Client: The target is a bacterial thioredoxin domain-containing protein.

Target sequence: MNRPFAAVEPLRSQIDALPGPALIEFGAPWCGYCLAAQPLLEAALAAYPNLPHVKIEDGPGRRLGRSFQVKLWPTLIFIAQGQELARLVRPTTVDEIVQALRRFPGQV

Starting binder sequence: QKVSRMQAIDIFQSFMEQNLSDKQMDAVMETMEKLMAGNPENYTDKELRRMFADAIAANPKNQ

Here is the predicted structure of the unmutated complex.
Amino acid sequence: MNRPFAAVEPLRSQIDALPGPALIEFGAPWCGYCLAAQPLLEAALAAYPNLPHVKIEDGPGRRLGRSFQVKLWPTLIFIAQGQELARLVRPTTVDEIVQALRRFPGQV
Amino acid sequence: QKVSRMQAIDIFQSFMEQNLSDKQMDAVMETMEKLMAGNPENYTDKELRRMFADAIAANPKNQ
């Protein structure tokens, strides 16, 4: 699923305040690795239809990406209750994403 | 020899993997955004590496 970037970049505090699991995806519209990751995400997230998935455009001066120390794109942050449980940088397999999703407590 | 778009992205990544300050990262990202808005395929590997290195050097740490 190649969803659009969020129209308004959330504050870090809003992300940290999410009550349950969420996937935060950082990328750039010109990044071929981001495009390559979309079918992997689609396959892995097929079993997690209710998981909030926020796609964030990153770039120079972007505060949210800086707050997570994002350096490369795509970077996937697996977060719950303000706690980063895992991150993946430029994943190349569905299994990497599936294993990270299993870090969430309980069923998502 | 001119780079492909994916080669340009790989070169960009190699510079972003260095231990850069936030200002240095922003400068490298800004350089890359300008390249990708145009045609990075007009440049060689050496020219792109020079452009990213210059962006880093223009923003020395502790400034």
């Amino acid at each position: 699923m190649n969803r659009p970037f969020a129209a308004v970049e959330p504050l870090r505090s809003q992300i940290d305040a999410l009550p349950g699991p969420a996937l935060i995806e950082f990328g750039a519209p010109w990044c071929g690795y981001c495009l390559a990751a979309q079918p992997l995400l689609e396959a892995a997230l097929a079993a997690y239809p209710n998981l909030p998935h926020v796609k964030i455009e990153d770039g120079p001066g972007r505060r949210l990406g800086r707050s997570f120390q994002v350096k490369l794109w795509p970077t996937l942050i697996f977060i719950a209750q303000g706690q980063e449980l895992a991150r993946l940088v430029r994943p190349t397999t569905v299994d990497e994403i599936v294993q990270a999703l299993r870090r969430f407590p309980g069923q998502v | 020899q001119k780079v492909s778009r994916m080669q340009a992205i790989d070169i960009f990544q190699s510079f972003m993997e260095q231990n850069l300050s936030d200002k240095q990262m922003d400068a490298v990202m800004e350089t890359m955004e300008k390249l990708m808005a145009g045609n990075p395929e007009n440049y060689t590997d050496k020219e792109l590496r020079r452009m990213f290195a210059d962006a880093i050097a223009a923003n020395p740490k502790n400034q």

Consultant: All structures and outcomes here come from a prediction model, and real binding may differ.

Client: In the binder, Gln13 rests against the target's Leu72 and hydrogen-bonds to Arg90, while Asp26 touches Pro60 and bonds to the Gly61 backbone. Any binding benefit from Gln13→Leu with Asp26→Glu?

Consultant: None. The pair is a large predicted liability, with no reliable bound structure. Leucine cannot make glutamine's hydrogen bond, and glutamate may overreach Gly61, but either could be responsible.

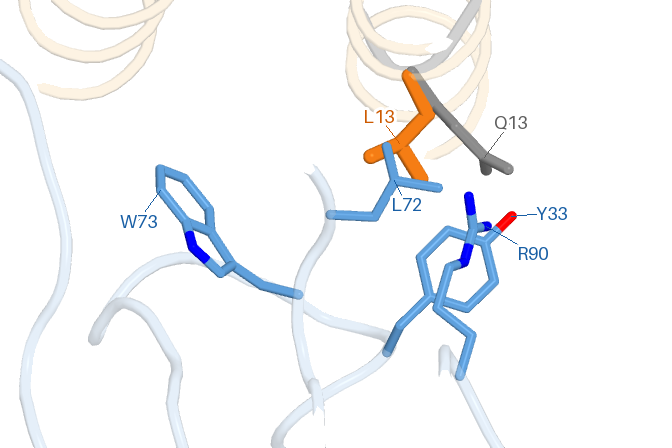
Gln13→Leu laid onto the parent's pose near Leu72 and Arg90, with the old side chain gray, the new one orange and target residues blue. Throughout, dashed lines are the polar contacts of just the one model drawn; only those that persist from model to model count as bonds in the text.

Client: The binder's loop residue Gln18 makes a backbone hydrogen bond with the target's Lys71, and Met29 lies against Gly59, Pro60, Arg66 and Trp73. Tell me what Gln18→Tyr with Met29→Leu does to affinity.

Consultant: Lowers it, in the model. Tyr18 only grazes Lys71, and Leu29 loses Arg66, which the binder's Met25 picks up. The missing backbone bond or leucine's shorter reach may account for the drop.

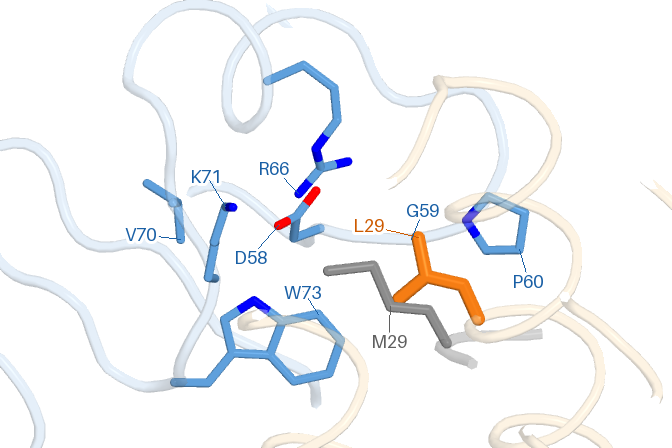
Met29→Leu beside the target's Gly59, Pro60, Arg66 and Trp73.

Client: The binder's Phe12 sits against the target's Trp30 and Trp73, next to Gln13 and its bond to Arg90. Does the variant with Phe12→Met and Gln13→Ile bind more tightly than the parent?

Consultant: No; predicted binding is much weaker, and the model cannot place the binder with confidence. Removing an aromatic ring and a hydrogen-bonding amide together probably undermines the first helix's grip.

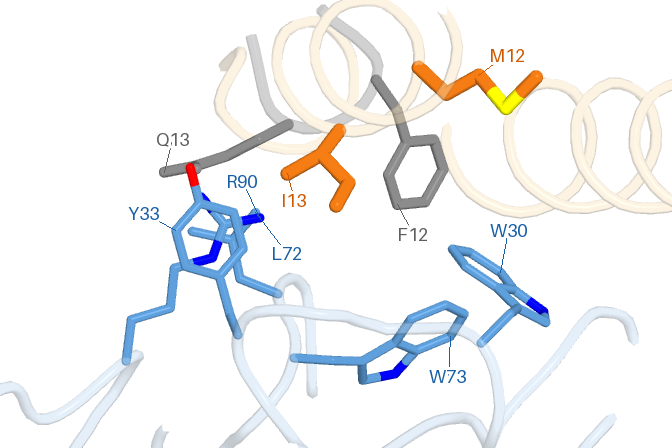
Phe12→Met and Gln13→Ile near the target's Trp30, Trp73 and Arg90.

Client: Any benefit from Gln18→Met with Glu33→Lys? The first has that backbone bond to Lys71, and the second touches the target's Pro60.

Consultant: No predicted benefit, no harm, so the parent stays. Met18 keeps the backbone bond, which needs no particular side chain. Lys33 hardly reaches Pro60, while the binder's Asp26 gains a salt bridge to Arg63, so small changes may cancel.

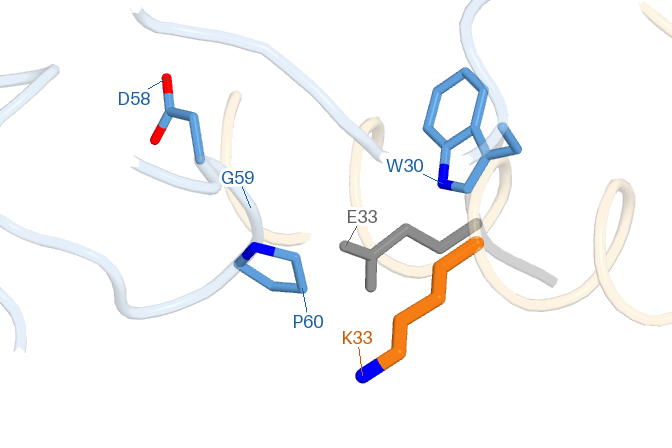
Glu33→Lys near the target's Trp30 and Pro60.

Client: The binder's Met16 and Met25 both lean on the target's Lys71. What do Met16→Arg and Met25→Pro do to affinity?

Consultant: They lower the computed affinity. Arg16 forms a salt bridge with Asp58 and bonds to the Val70 and Lys71 backbone, but Pro25 has no lasting contact and Gln18 loses its backbone bond. Proline lacks a backbone NH and may disturb the second helix, masking anything the arginine offers.

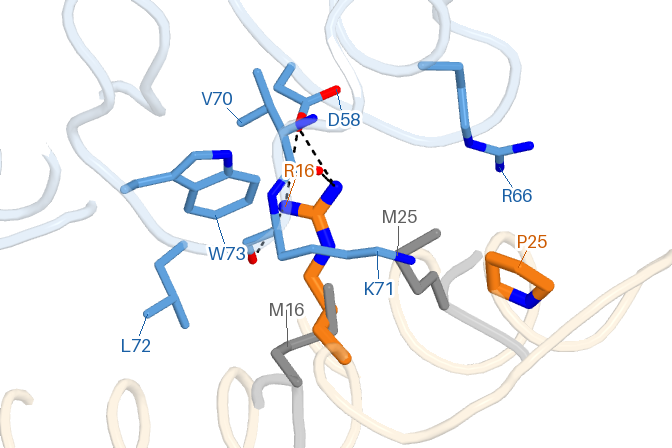
Met16→Arg and Met25→Pro near the target's Asp58, Val70 and Lys71.

Client: With Met25→Tyr alone, replacing that methionine against Lys71, does the binder hold the target more tightly?

Consultant: Yes, it is predicted to bind more tightly, and this variant becomes the parent. Tyr25 hydrogen-bonds to the target's Asp58 and lies against Arg66. Nearby, the binder's Leu20 gains a backbone bond with Arg66 and Asp22 settles against Arg63, though Met16 slips from Lys71 and Met29 from Arg66. Tyrosine seems to suit this spot by offering a flat face to the arginine and a hydroxyl to the aspartate.

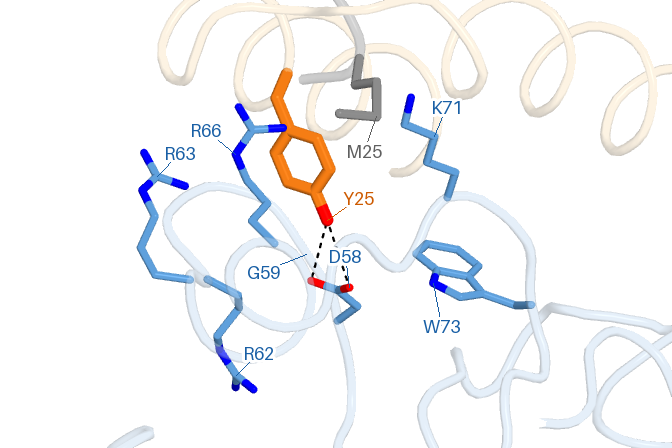
Met25→Tyr among the target's Asp58, Arg63, Arg66 and Lys71.

Client: In this parent, Asp22 forms salt bridges with the target's Arg63 and Arg66. Any benefit from Asp22→Glu?

Consultant: None. It is a severe liability in the prediction, leaving no dependable pose. The charge is unchanged, so geometry probably matters: an extra methylene could misplace the carboxylate. Aspartate also tends to stabilize the start of a helix.

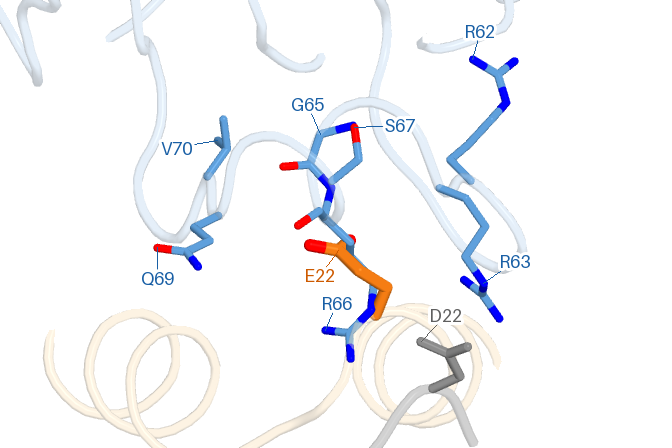
Asp22→Glu laid onto the parent's pose near the target's Arg63 and Arg66.

Client: The binder's Glu17 rests on the target's Leu72. Tell me what Glu17→Lys does to affinity.

Consultant: Lowers it sharply, by the model's estimate, and no convincing complex emerges. The Leu72 contact alone does not explain that. A positive charge near the target's Lys71 may be repelled.

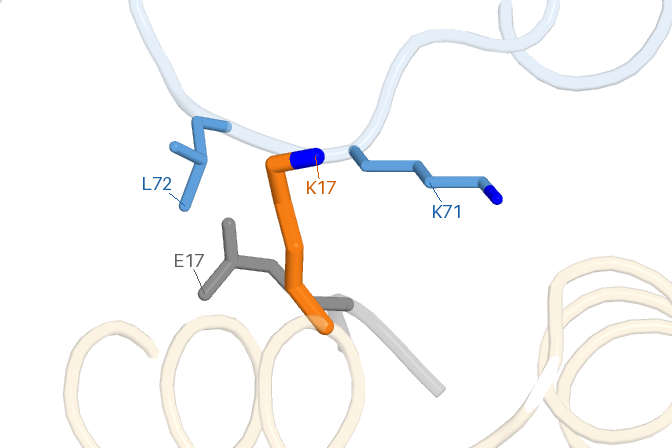
Glu17→Lys beside the target's Lys71 and Leu72.

Client: The binder's Asp26 now engages Pro60, the Gly61 backbone and Arg63, while Met36 covers Trp30. Does the variant with Asp26→Thr and Met36→Leu bind more tightly?

Consultant: No; binding is expected to be far weaker, and its position on the target is uncertain. Threonine cannot form the Arg63 salt bridge, a plausible cause, although leucine might also fit Trp30 poorly.

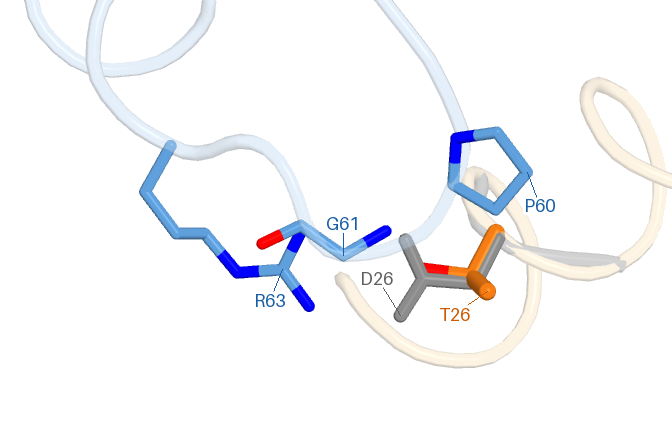
Asp26→Thr laid onto the parent's pose near the target's Pro60, Gly61 and Arg63.

Client: The binder's Met16 now only brushes Lys71, and its loop residue Asn19 has no regular target contact. Any benefit from Met16→Phe with Asn19→Asp?

Consultant: Yes, a predicted benefit, and both mutations carry forward. Phe16 packs against Lys71, and Gln13 now touches Trp73, while Glu17 leaves Leu72. Asp19 stays off the target. The ring may cover lysine's hydrocarbon stem better, and the added negative charge may suit this basic surface; their shares cannot be separated.

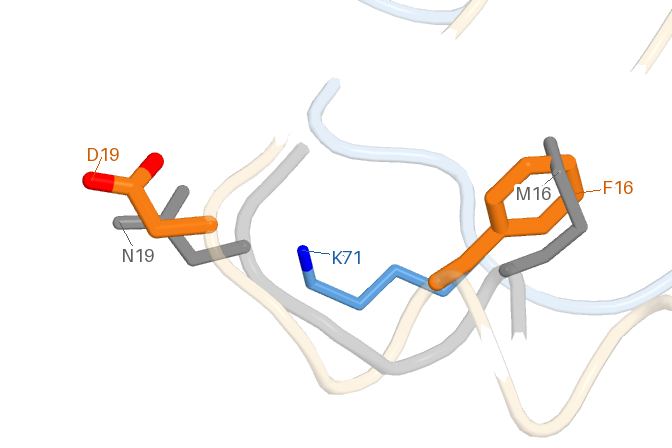
Met16→Phe and Asn19→Asp with the target's Lys71.

Client: The binder's Gln13 now touches Leu72 and Trp73 and hydrogen-bonds to Arg90 and the Trp73 backbone. Asp22 still pairs with Arg63 and Arg66. What do Gln13→Glu and Asp22→Leu do to affinity?

Consultant: They greatly lower predicted affinity. Glu13 makes a salt bridge to Arg90 but loses Leu72 and Trp73, probably because it lacks the amide's hydrogen-bond donor. Leu22 touches both arginines without balancing their charge, and Leu20 loses its backbone bond to Arg66. Both mutations could contribute.

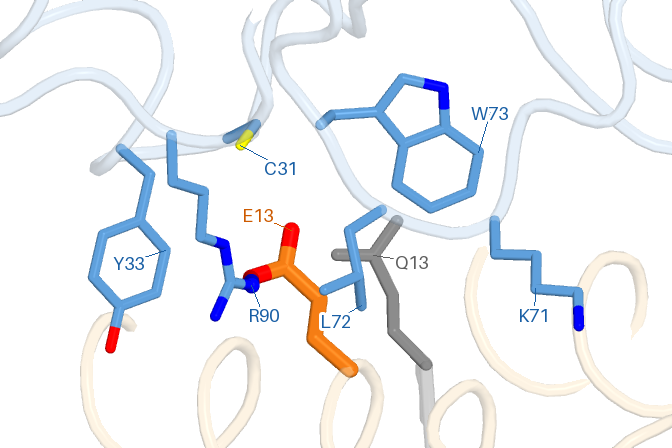
Gln13→Glu near the target's Leu72, Trp73 and Arg90.

Client: Neither Glu17 nor the loop residue Pro40 keeps contact with the target in this parent. Does the variant with Glu17→Phe and Pro40→Ile bind more tightly?

Consultant: Yes, the model has it binding more tightly, so it is the new parent. Phe17 lies against the target's Lys71 and Leu72, and the binder's Phe12 regains Trp30. Covering those nonpolar surfaces is a likely reason. Ile40 stays clear of the target, though an indirect effect is possible.

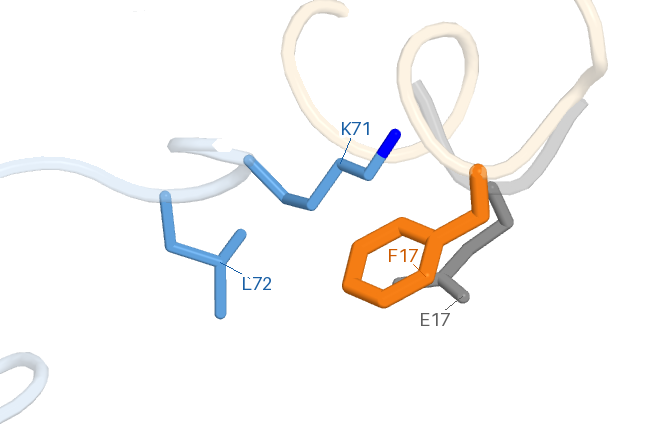
Glu17→Phe beside the target's Lys71 and Leu72.

Client: With Phe12 against both tryptophans and Gln13 bonded to Trp73 and Arg90, any benefit from Phe12→Leu with Gln13→Ile?

Consultant: None. The model finds a major liability and no trustworthy arrangement. Both replacements are hydrophobic, but that appears a poor substitute for a broad ring and specific hydrogen bonds.

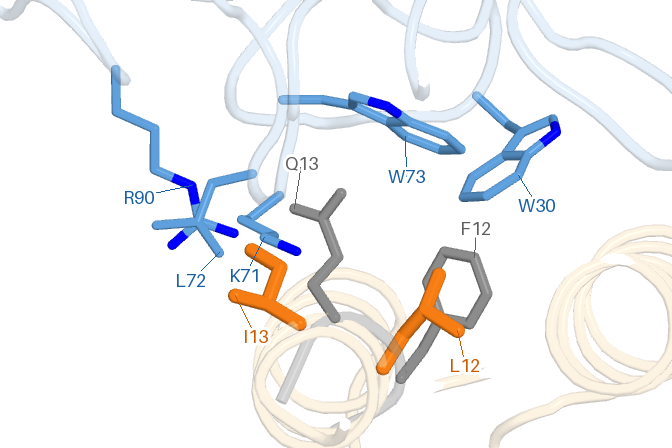
Phe12→Leu and Gln13→Ile laid onto the parent's pose near the target's Trp30, Trp73 and Arg90.

Client: Tell me what Gln13→Ile does to affinity when paired with Tyr25→Gln. That changes the binder's partner for Trp73 and Arg90, and its partner for Asp58 and Arg66.

Consultant: Lowers it steeply in the prediction, with no settled binding mode. Isoleucine cannot hydrogen-bond through its side chain, and glutamine has no ring to lay against Arg66. Each helix may be losing an anchor.

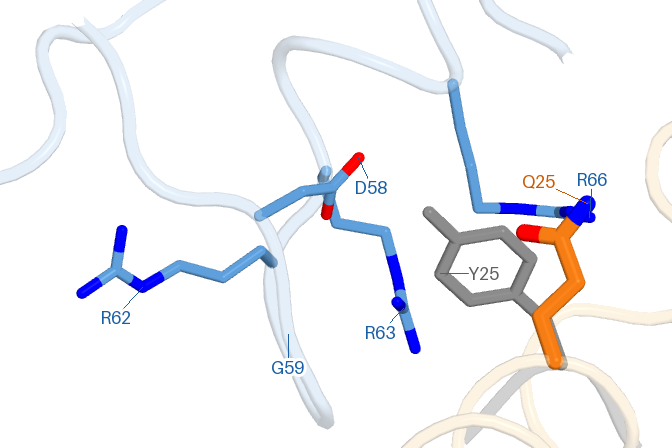
Tyr25→Gln laid onto the parent's pose near the target's Asp58 and Arg66.

Client: Does Tyr25→Arg alone, at that position between the target's Asp58 and Arg66, give tighter binding than the parent?

Consultant: No; modelled binding is far weaker, without a credible complex. Arginine could in principle pair with Asp58, but it brings positive charge close to Arg63 and Arg66. Repulsion and the missing ring probably outweigh that attraction.

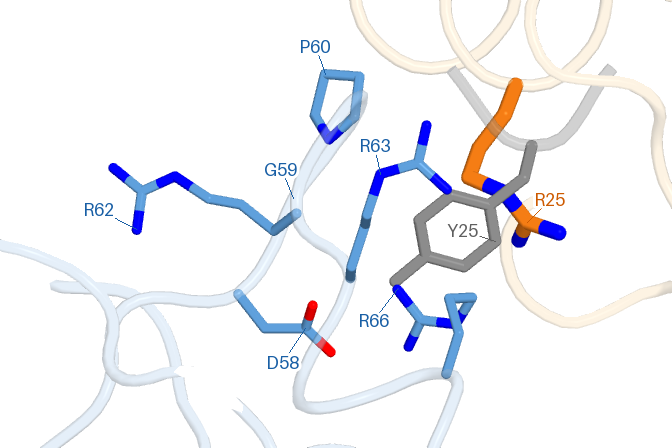
Tyr25→Arg near the target's Asp58, Arg63 and Arg66.

Client: Any benefit from Phe12→Leu with Gln13→Glu, where the parent touches Trp30, Leu72, Trp73 and Arg90?

Consultant: None; the predicted cost is large. Leu12 keeps Trp30 and Glu13 touches Leu72 and pairs with Arg90, but both lose Trp73. The binder's Phe16 shifts onto Trp73 and gives up its backbone bond to Lys71, which Phe17 also leaves. The salt bridge apparently cannot compensate for a poorly seated helix.

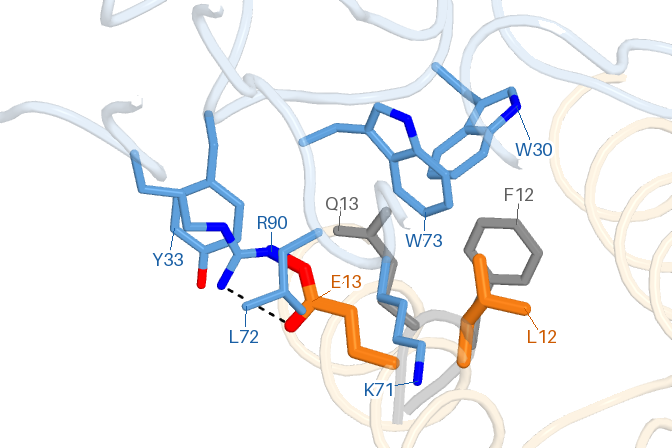
Phe12→Leu and Gln13→Glu near the target's Trp30, Trp73 and Arg90.

Client: What do Phe12→Thr and Glu30→Met do to affinity? The binder's Phe12 contacts both tryptophans, and Glu30 touches the target's Pro60.

Consultant: They lower expected affinity. Thr12 makes no stable contact, while Met30 retains Pro60. Threonine is probably too small to reach the tryptophans, and the binder's Met32, which now touches Trp73, may partly fill in. The lost charge at position 30 could also matter.

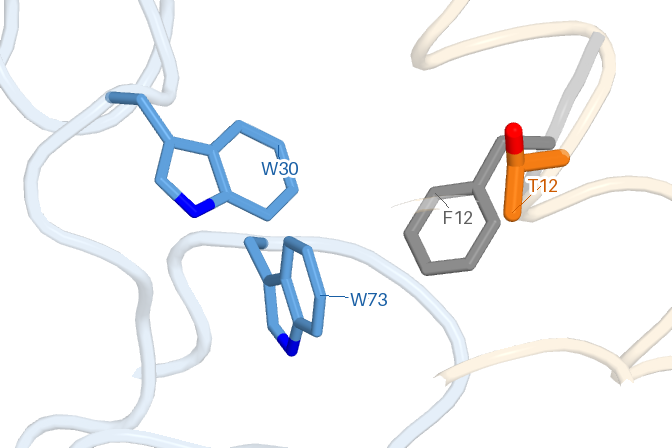
Phe12→Thr near the target's Trp30 and Trp73.

Client: Which design comes out best overall?

Consultant: The one carrying Met16→Phe, Glu17→Phe, Asn19→Asp, Met25→Tyr and Pro40→Ile. It is predicted to bind far better than the starting design, and the model is confident in its interface.

Final binder sequence: QKVSRMQAIDIFQSFFFQDLSDKQYDAVMETMEKLMAGNIENYTDKELRRMFADAIAANPKNQ

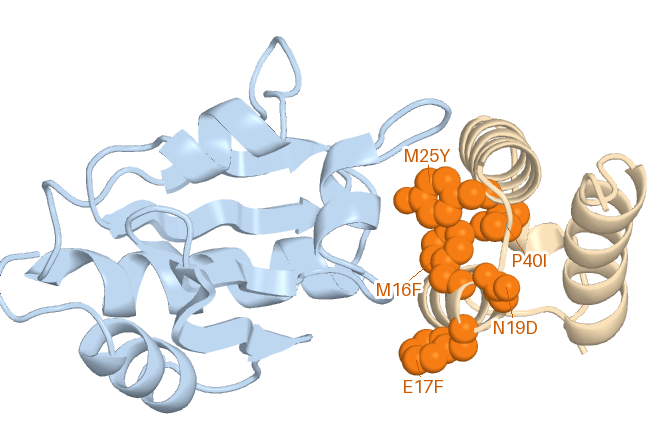
The final complex, with the target pale blue, the binder pale orange and the side chains that differ from the start as orange spheres.

Client: What does this target want from a binder?

Consultant: The predictions favor aromatic packing supported by well-placed polar groups. On the binder's first helix, that means Phe12 against the target's Trp30 and Trp73, the amide of Gln13 bonding to Arg90 and the Trp73 backbone, and rings at 16 and 17 over Lys71 and Leu72. These positions mostly changed in pairs, so individual contributions are uncertain. Met6, Ile9 and Asp10 meet Tyr33, with Asp10 also pairing with Arg90, but none was varied.

On the second helix, the clearest evidence favors tyrosine at 25, joining Asp58 and Arg66, and aspartate at 22, pairing with Arg63 and Arg66. Asp26 and Met29 hold the loop around Pro60, while Met32 and Met36 cover Trp30.

The predictions argue against positive charge at 17 or 25, proline at 25, smaller side chains at 12, and replacing Gln13 with an acid or a hydrophobic residue. They also favor keeping the short aspartates at 22 and 26; at 22, even glutamate is a poor substitute.